Designing a nanobody against a Bradyrhizobium erythrophlei SmpA / OmlA family protein

The starting design is a 124-residue nanobody that lays its three binding loops, CDR1, CDR2 and CDR3, across the strands and an adjoining loop of a SmpA / OmlA family protein from Bradyrhizobium erythrophlei. All structures here, and the binding outcomes drawn from them, are computed rather than measured.

Target sequence: MVLACVPGNARATCGVTRASYAALQMLMAYSDVVKTLGCEGEHIFDRKDDPSMVSYEYMWDGAAPRSSVSLVFGNGKLMSMSQYNLD

Starting nanobody: QVQLVESGGGLVQTGDSLRLSCAASGRTFSYFAIGWFRQAPGKERELVAAISRFGDSTYYADFAKGRFTISRDNAKNMLYLRMSSLKPEDTAVYYCAAYRNFENPENEDNVYYWGQGTQVTVSS

Computed backbone of the complex, before any changes:
């Protein structure tokens, strides 16, 4: 119950682990990524340089201090993965 | 997704200090590295200073070293530039800018969002 009642977006507590990051696969849909990582990402940018492919960039905090994950989805599919400082 | 609004500009005299602020809207400010750029009349826009996402790394252009200090407060969605020992050549419009990352802060192609700018004028 308490875990389901974690206060809203201001205190997001999801931390991506190296293991959950390693489980990601290219071409996963965003919803499958959320299931794999265990929480929603923060939508930080839309790339519209190519009108035939609009892409969205999402970021997650990592479990380790000062760590993060950046994922880019093109046409709804995971197209790019990067991480900073994951354990 | 992020709007950046600069403030704190104005007319000051040579030798004065001034603090610029950049207020960010949206919850994603803490995911960006942030910088200050400036553009003087007739000149190309240039990087002044940049700060990493977590505030643990900073970069200063040569003209800013020793005179300017960049800082950020992620809890308040604020970026600051404290400018001291101001000179007439510091006269410019100052812009805050948000980047994906801190790798090449001078490269404007890496900027995702720009503010609209605040004018700083330094009289002799």
């Amino acid at each position: 119950m308490v875990l389901a009642c974690v206060p809203g977006n201001a205190r997001a507590t999801c931390g991506v682990t190296r293991a959950s990051y390693a489980a990601l696969q290219m071409l996963m849909a965003y919803s499958d990524v959320v299931k794999t990582l265990g929480c929603e990402g923060e939508h930080i940018f839309d790339r519209k340089d190519d009108p035939s492919m609009v892409s969205y960039e999402y970021m997650w905090d990592g479990a380790a201090p000062r760590s993060s994950v950046s994922l880019v989805f093109g046409n709804g599919k995971l197209m790019s993965m990067s991480q900073y400082n994951l354990d | 997704q992020v709007q950046l609004v600069e403030s704190g500009g104005g007319l000051v005299q040579t030798g004065d200090s001034l603090r610029l602020s950049c207020a960010a809207s949206g919850r994603t400010f803490s995911y960006f590295a942030i910088g200050w750029f400036r553009q003087a009349p007739g000149k190309e826009r240039e990087l002044v200073a940049a700060i990493s996402r977590f505030g643990d790394s900073t970069y200063y252009a040569d003209f800013a070293k020793g005179r300017f200090t960049i800082s950020r407060d992620n809890a308040k969605n604020m970026l600051y530039l404290r400018m001291s020992s101001l000179k007439p050549e510091d006269t410019a419009v100052y812009y805050c800018a948000a980047y994906r990352n801190f790798e090449n802060p001078e490269n404007e192609d890496n900027v995702y969002y720009w503010g609209q700018g605040t004018q700083v004028t330094v009289s002799s």

Numbering runs sequentially along each chain, without an antibody scheme. In CDR1, Arg27 forms a salt bridge with target Glu42, while Thr28, Tyr31 and Phe32 gather around target Ile44. In CDR2, Arg53 pairs with target Asp61, and Phe54 and Asp56 meet target Arg66. In CDR3, Arg100 and Tyr112 engage target Glu57, and Tyr112 and Tyr113 rest against target Phe45. Every change is made to the nanobody and judged against the baseline, the best design so far.

Q: Binder Phe32 rests against target Ile44. Is the design predicted to bind worse than the baseline after Phe32→Tyr?

A: Yes, worse, and the baseline stays. No reliable bound arrangement emerges. The added hydroxyl may be hard to accommodate in these particular surroundings.

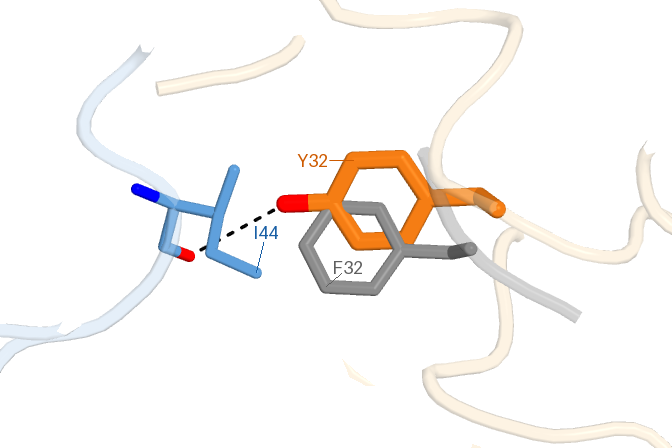
Phe32→Tyr beside target Ile44, with the old side chain gray, the new one orange and the target's residues blue. These views use one predicted model apiece and draw its polar contacts as dashes; some don't hold up in repeat predictions, and the text doesn't count them.

Q: Binder Arg100 forms a salt bridge with target Glu57 and hydrogen bonds with target Ser70 and Ser82. Is the Arg100→Gly design going to bind worse?

A: No, it is predicted to bind better and becomes the baseline. Glycine only grazes target Glu57, but binder Thr28 gains contact with target Glu42, and binder Phe54 with target Ser67. A smaller, more flexible residue may let this version of CDR3 settle more comfortably.

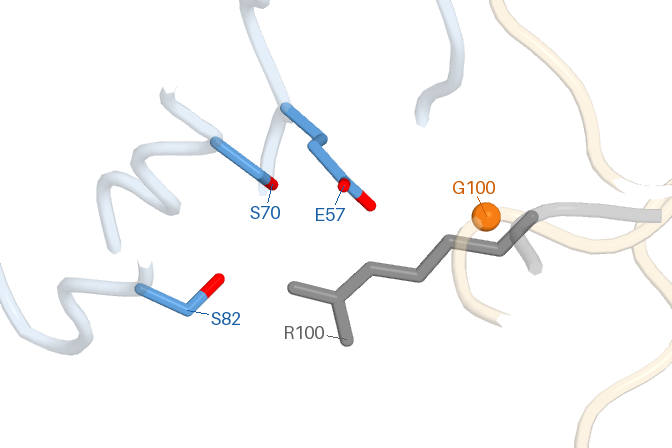
Arg100→Gly with target Glu57, Ser70 and Ser82.

Q: Binder Asn110 has no consistent target contact. Is Asn110→Pro expected to enhance or reduce affinity?

A: It is expected to do neither, so the baseline stays. Proline just brushes target Arg47, which suggests a peripheral position.

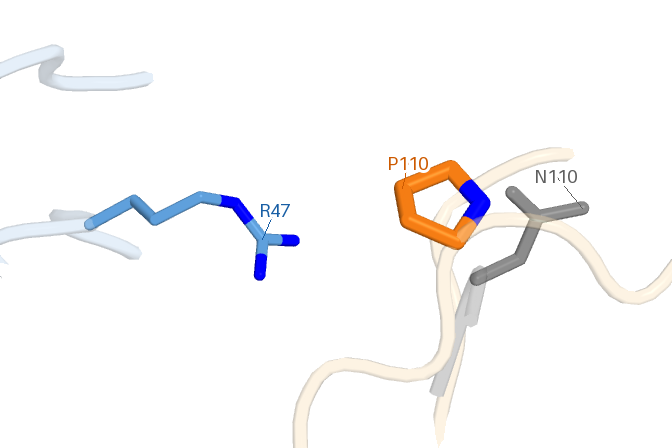
Asn110→Pro with target Arg47.

Q: Binder Tyr31 lies against target Glu42, Ile44 and Met59. Binder Tyr113 touches target Phe45 and hydrogen-bonds to the backbone of target Ile44. Is binding predicted to be worse after Tyr31→Phe + Tyr113→Arg?

A: Yes, far worse, and both changes are dropped. The nanobody cannot be placed with confidence. Losing a hydroxyl at 31, an aromatic ring and its backbone bond at 113, or both could be responsible.

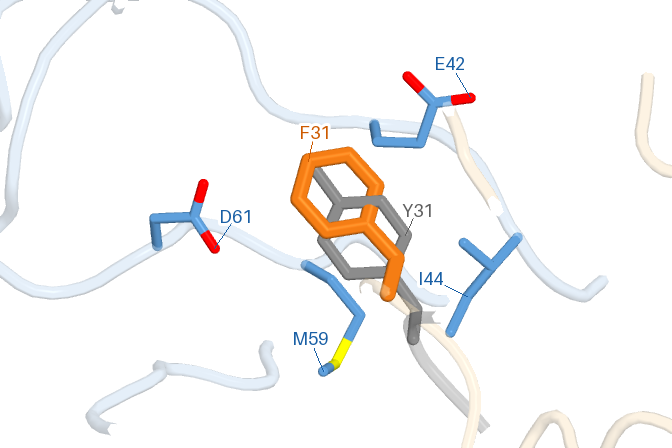
Tyr31→Phe with target Glu42, Ile44, Met59 and Asp61.

Q: Binder Arg27 pairs with target Glu42, and binder Tyr31 covers target Glu42, Ile44 and Met59. Is the Arg27→Tyr + Tyr31→Lys design going to bind worse?

A: Yes, it is predicted to bind worse and is set aside. Its placement is uncertain. Lysine probably cannot replace both the charge lost at 27 and the broad ring lost at 31.

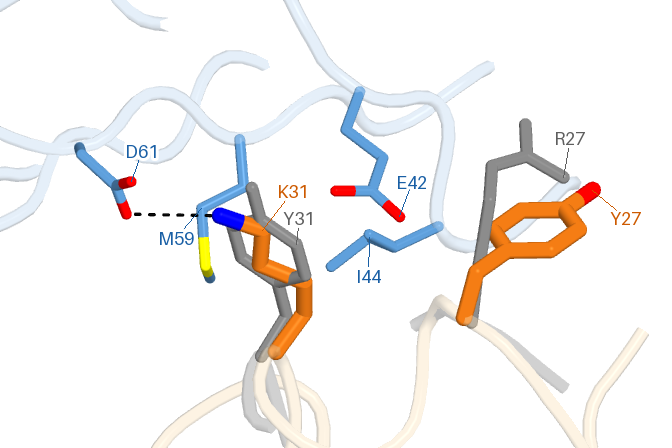
Arg27→Tyr + Tyr31→Lys with target Glu42, Ile44, Met59 and Asp61.

Q: In the baseline, Phe32 touches target Ile44, Phe54 touches target Arg66, Ser67 and Tyr84, Asp56 hydrogen-bonds to target Tyr84, and Gly100 grazes target Glu57. Is Phe32→Tyr + Phe54→Trp + Asp56→Gly + Gly100→Leu expected to enhance or reduce affinity?

A: It is expected to reduce affinity greatly, and the baseline stands. No dependable complex is modelled. Three larger side chains might crowd the interface, but no single change can be blamed.

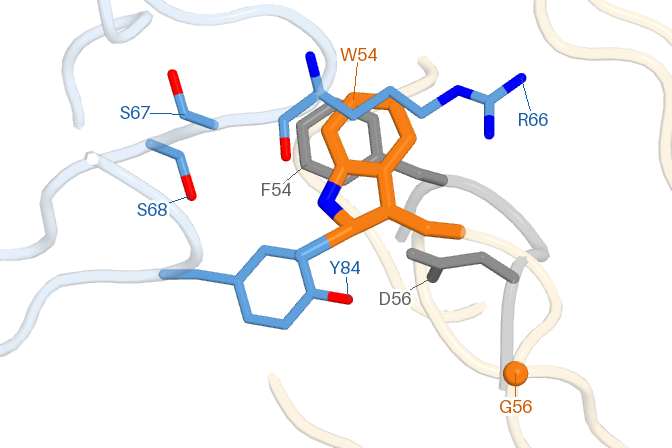
Phe54→Trp + Asp56→Gly with target Arg66, Ser67, Ser68 and Tyr84.

Q: Binder Gly100 grazes target Glu57, and binder Asp109 has no regular target partner. Is the design predicted to be a worse binder after Gly100→Glu + Asp109→Glu?

A: Yes, far worse, so neither change is kept. There is no clear binding position to inspect, but a negative charge at 100 plausibly repels target Glu57.

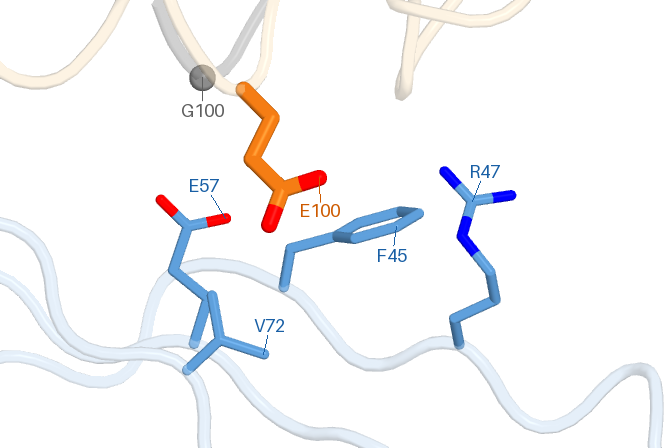
Gly100→Glu laid onto the earlier design's pose, with target Phe45, Arg47, Glu57 and Val72.

Q: Binder Phe32 touches target Ile44, while binder Asn101 makes no lasting target contact. Is the Phe32→Tyr + Asn101→Phe design going to bind worse?

A: No, it is predicted to bind better, and both changes enter the baseline. Tyr32 keeps its contact with target Ile44 and adds a hydrogen bond to that residue's backbone, while Phe101 settles against target Ser70. Since Tyr32 alone fares worse in the starting design, any benefit from it probably depends on Gly100 or Phe101 beside it.

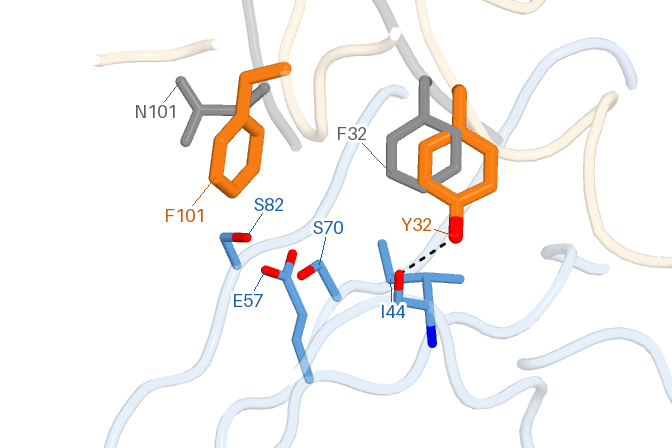
Phe32→Tyr + Asn101→Phe with target Ile44, Glu57, Ser70 and Ser82.

Q: Binder Phe54 meets target Arg66, Ser67 and Tyr84, and binder Gly100 now brushes target Met59. Binder Tyr112 touches target Phe45 and hydrogen-bonds to target Arg47 and Glu57, while binder Tyr113 holds target Ile44 and Phe45. Is Phe54→Leu + Gly100→Met + Tyr112→Arg + Tyr113→Phe expected to enhance or reduce affinity?

A: A large reduction is expected, and the design is discarded. It finds no convincing fit. Losing both tyrosine hydroxyls is one possible cause among several.

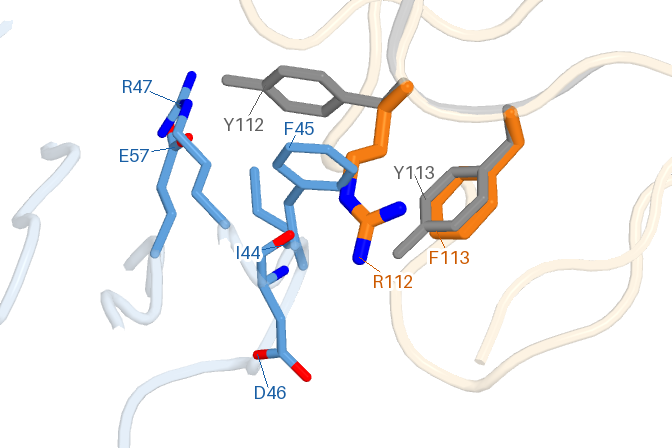
Tyr112→Arg + Tyr113→Phe laid onto the earlier design's pose, with target Ile44, Phe45, Arg47 and Glu57.

Q: Binder Gly100 lightly touches target Met59, and binder Asn107 has no stable target contact. Is binding predicted to be worse after Gly100→Arg + Asn107→Asp?

A: Yes, far worse, leaving the baseline unchanged. The bound arrangement is uncertain. Arginine may fit this loop poorly, and another acidic residue may be unwelcome near an acidic target face.

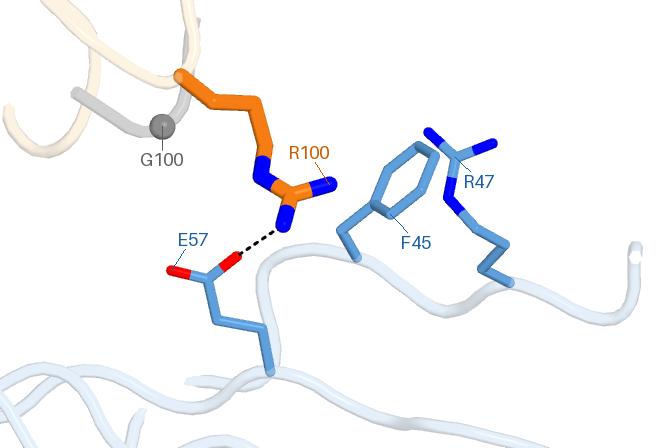
Gly100→Arg with target Phe45, Arg47 and Glu57.

Q: Binder Tyr32 and Tyr113 both hydrogen-bond to the backbone of target Ile44. Binder Gly100 brushes target Met59, and binder Tyr112 engages target Phe45, Arg47 and Glu57. Is the Tyr32→Leu + Gly100→Ile + Tyr112→Trp + Tyr113→Ala design going to bind worse?

A: Yes, it is predicted to bind far worse and is dropped. No trustworthy complex results. Replacing three tyrosines at once probably sacrifices both hydrogen bonds and close packing.

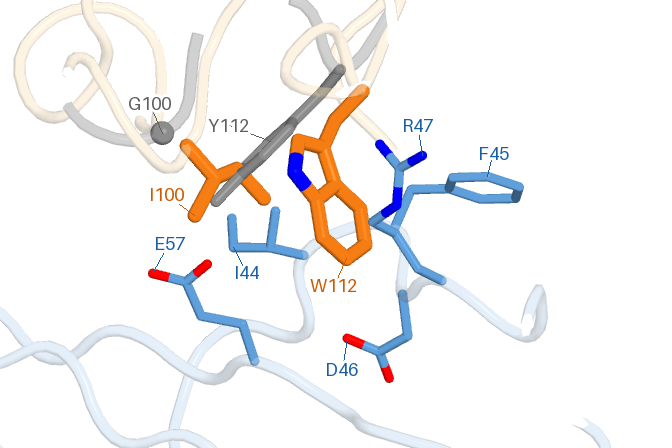
Gly100→Ile + Tyr112→Trp with target Ile44, Phe45, Arg47 and Glu57.

Q: Binder Ile34 has no consistent target contact, and binder Gly100 skims target Met59. Is Ile34→Met + Gly100→Arg expected to enhance or reduce affinity?

A: It is expected to reduce affinity sharply, so the baseline holds. Placement is again unreliable. Suspicion falls on arginine, which the design containing Asp107 shares, although this pair does not isolate it.

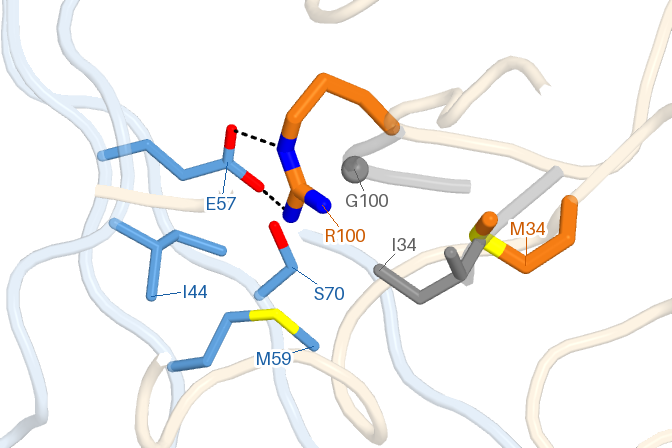
Ile34→Met + Gly100→Arg with target Ile44, Glu57, Met59 and Ser70.

Q: Binder Gly100 makes only its glancing contact with target Met59. Is the design predicted to bind worse after Gly100→Arg alone?

A: Yes, far worse, and glycine stays. No clear binding position emerges. Arginine is enough to cause the loss here, perhaps because the surrounding loop cannot position its long, charged side chain.

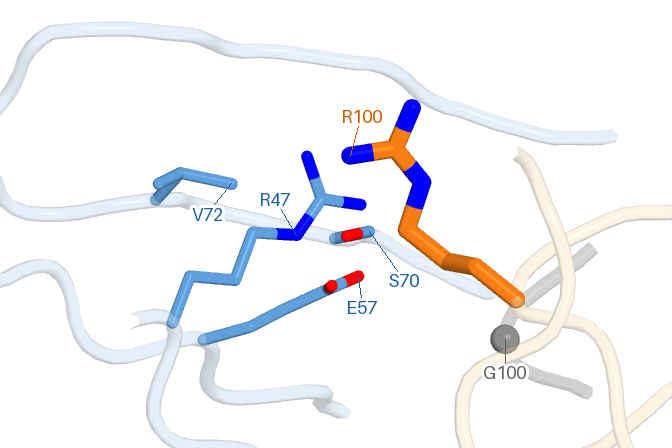
Gly100→Arg with target Arg47, Glu57, Ser70 and Val72.

Q: Binder Gly100 skims target Met59, while binder Tyr99, Glu106 and Asp109 lack regular target contacts. Is the Tyr99→Lys + Gly100→Arg + Glu106→Ser + Asp109→Gly design going to bind worse?

A: No, it is predicted to bind far better, and all four changes are carried forward. Arg100 regains its salt bridge with target Glu57 and its hydrogen bond with target Ser70, though the other three positions still lack partners. Binder Arg53 gains a hydrogen bond to target Ser68, binder Phe101 reaches target Tyr84, and binder Phe102 reaches target Met59.

Since arginine alone does the opposite, one or more companion changes must matter. They may reshape CDR3, and adding a lysine while removing two acids may suit the target's acidic face.

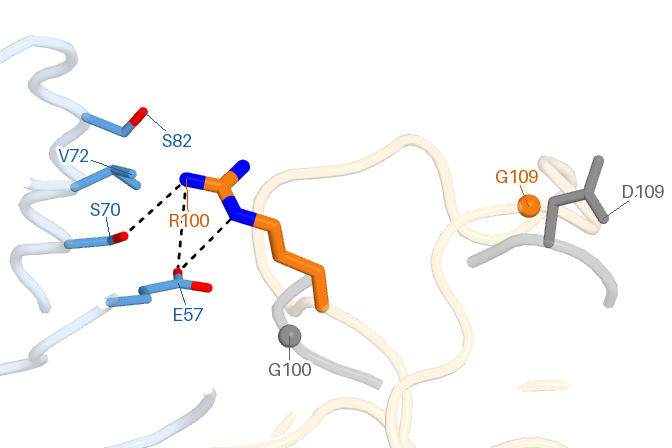
Gly100→Arg + Asp109→Gly with target Glu57, Ser70, Val72 and Ser82.

Q: Binder Arg27 pairs with target Glu42, and binder Phe54 lies against target Arg66, Ser67 and Tyr84. Is Arg27→Glu + Phe54→His expected to enhance or reduce affinity?

A: A large reduction is expected, and neither change is kept. The complex is poorly defined. Glutamate probably repels target Glu42, and the smaller, more polar histidine may pack less well.

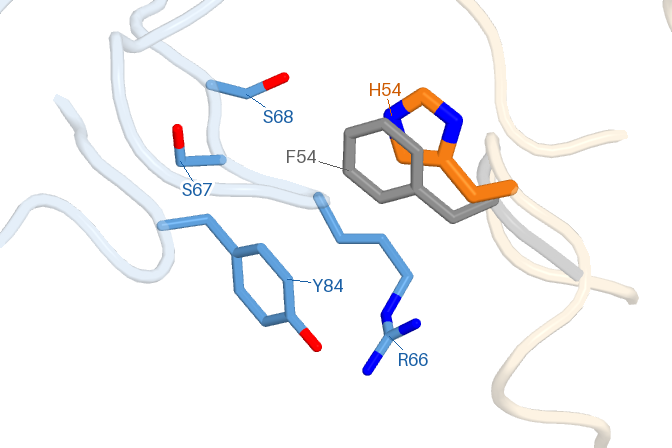
Phe54→His laid onto the earlier design's pose, with target Arg66, Ser67, Ser68 and Tyr84.

Q: Neither binder Ile34 nor binder Ser52 consistently touches the target. Is binding predicted to be worse after Ile34→Met + Ser52→Asp?

A: No, better, and this design becomes the baseline. Neither new residue makes lasting contact, and binder Asp56 loses its hydrogen bond with target Tyr84. The contacts do not explain the gain.

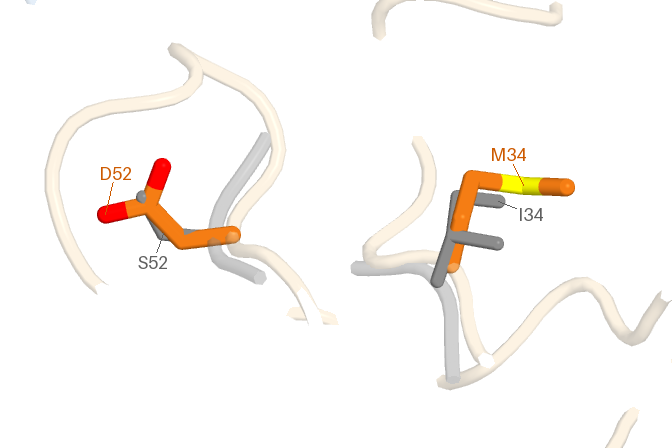
Ile34→Met + Ser52→Asp, with no target residue close enough to be drawn.

This last design is the best overall, with a confidently modelled interface and far better predicted binding than the start. It carries Phe32→Tyr + Ile34→Met + Ser52→Asp + Tyr99→Lys + Asn101→Phe + Glu106→Ser + Asp109→Gly, with arginine restored at 100.

Final nanobody: QVQLVESGGGLVQTGDSLRLSCAASGRTFSYYAMGWFRQAPGKERELVAAIDRFGDSTYYADFAKGRFTISRDNAKNMLYLRMSSLKPEDTAVYYCAAKRFFENPSNEGNVYYWGQGTQVTVSS

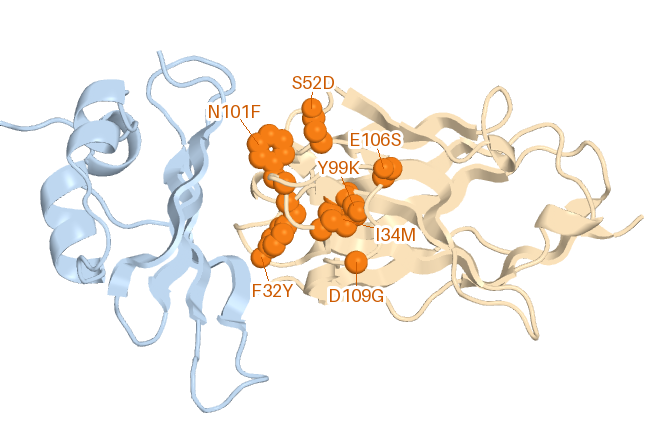
The whole final complex, with the target pale blue, the binder pale orange and side chains that differ from the start as orange spheres.

The predictions favor tyrosines at binder positions 31, 32, 112 and 113, clustered around target Ile44 and Phe45. Tyr32 and Tyr113 also hydrogen-bond to the target's backbone, although Tyr32 is favored only alongside CDR3 changes. Phenylalanines at binder positions 54, 101 and 102 cover the neighboring surface, including target residues 66 to 70 and Tyr84.

Complementary charges complete the modelled interface: binder Arg27, Arg53 and Arg100 meet target Glu42, Asp61 and Glu57 respectively, and binder Asp56 meets target Arg66. Arginine at 100 comes out ahead only with the altered, less acidic CDR3, and glycine fares better without those alterations. Judging from combined changes, the predictions argue against acids at binder positions 27 and 100, and against replacing the interface tyrosines or Phe54.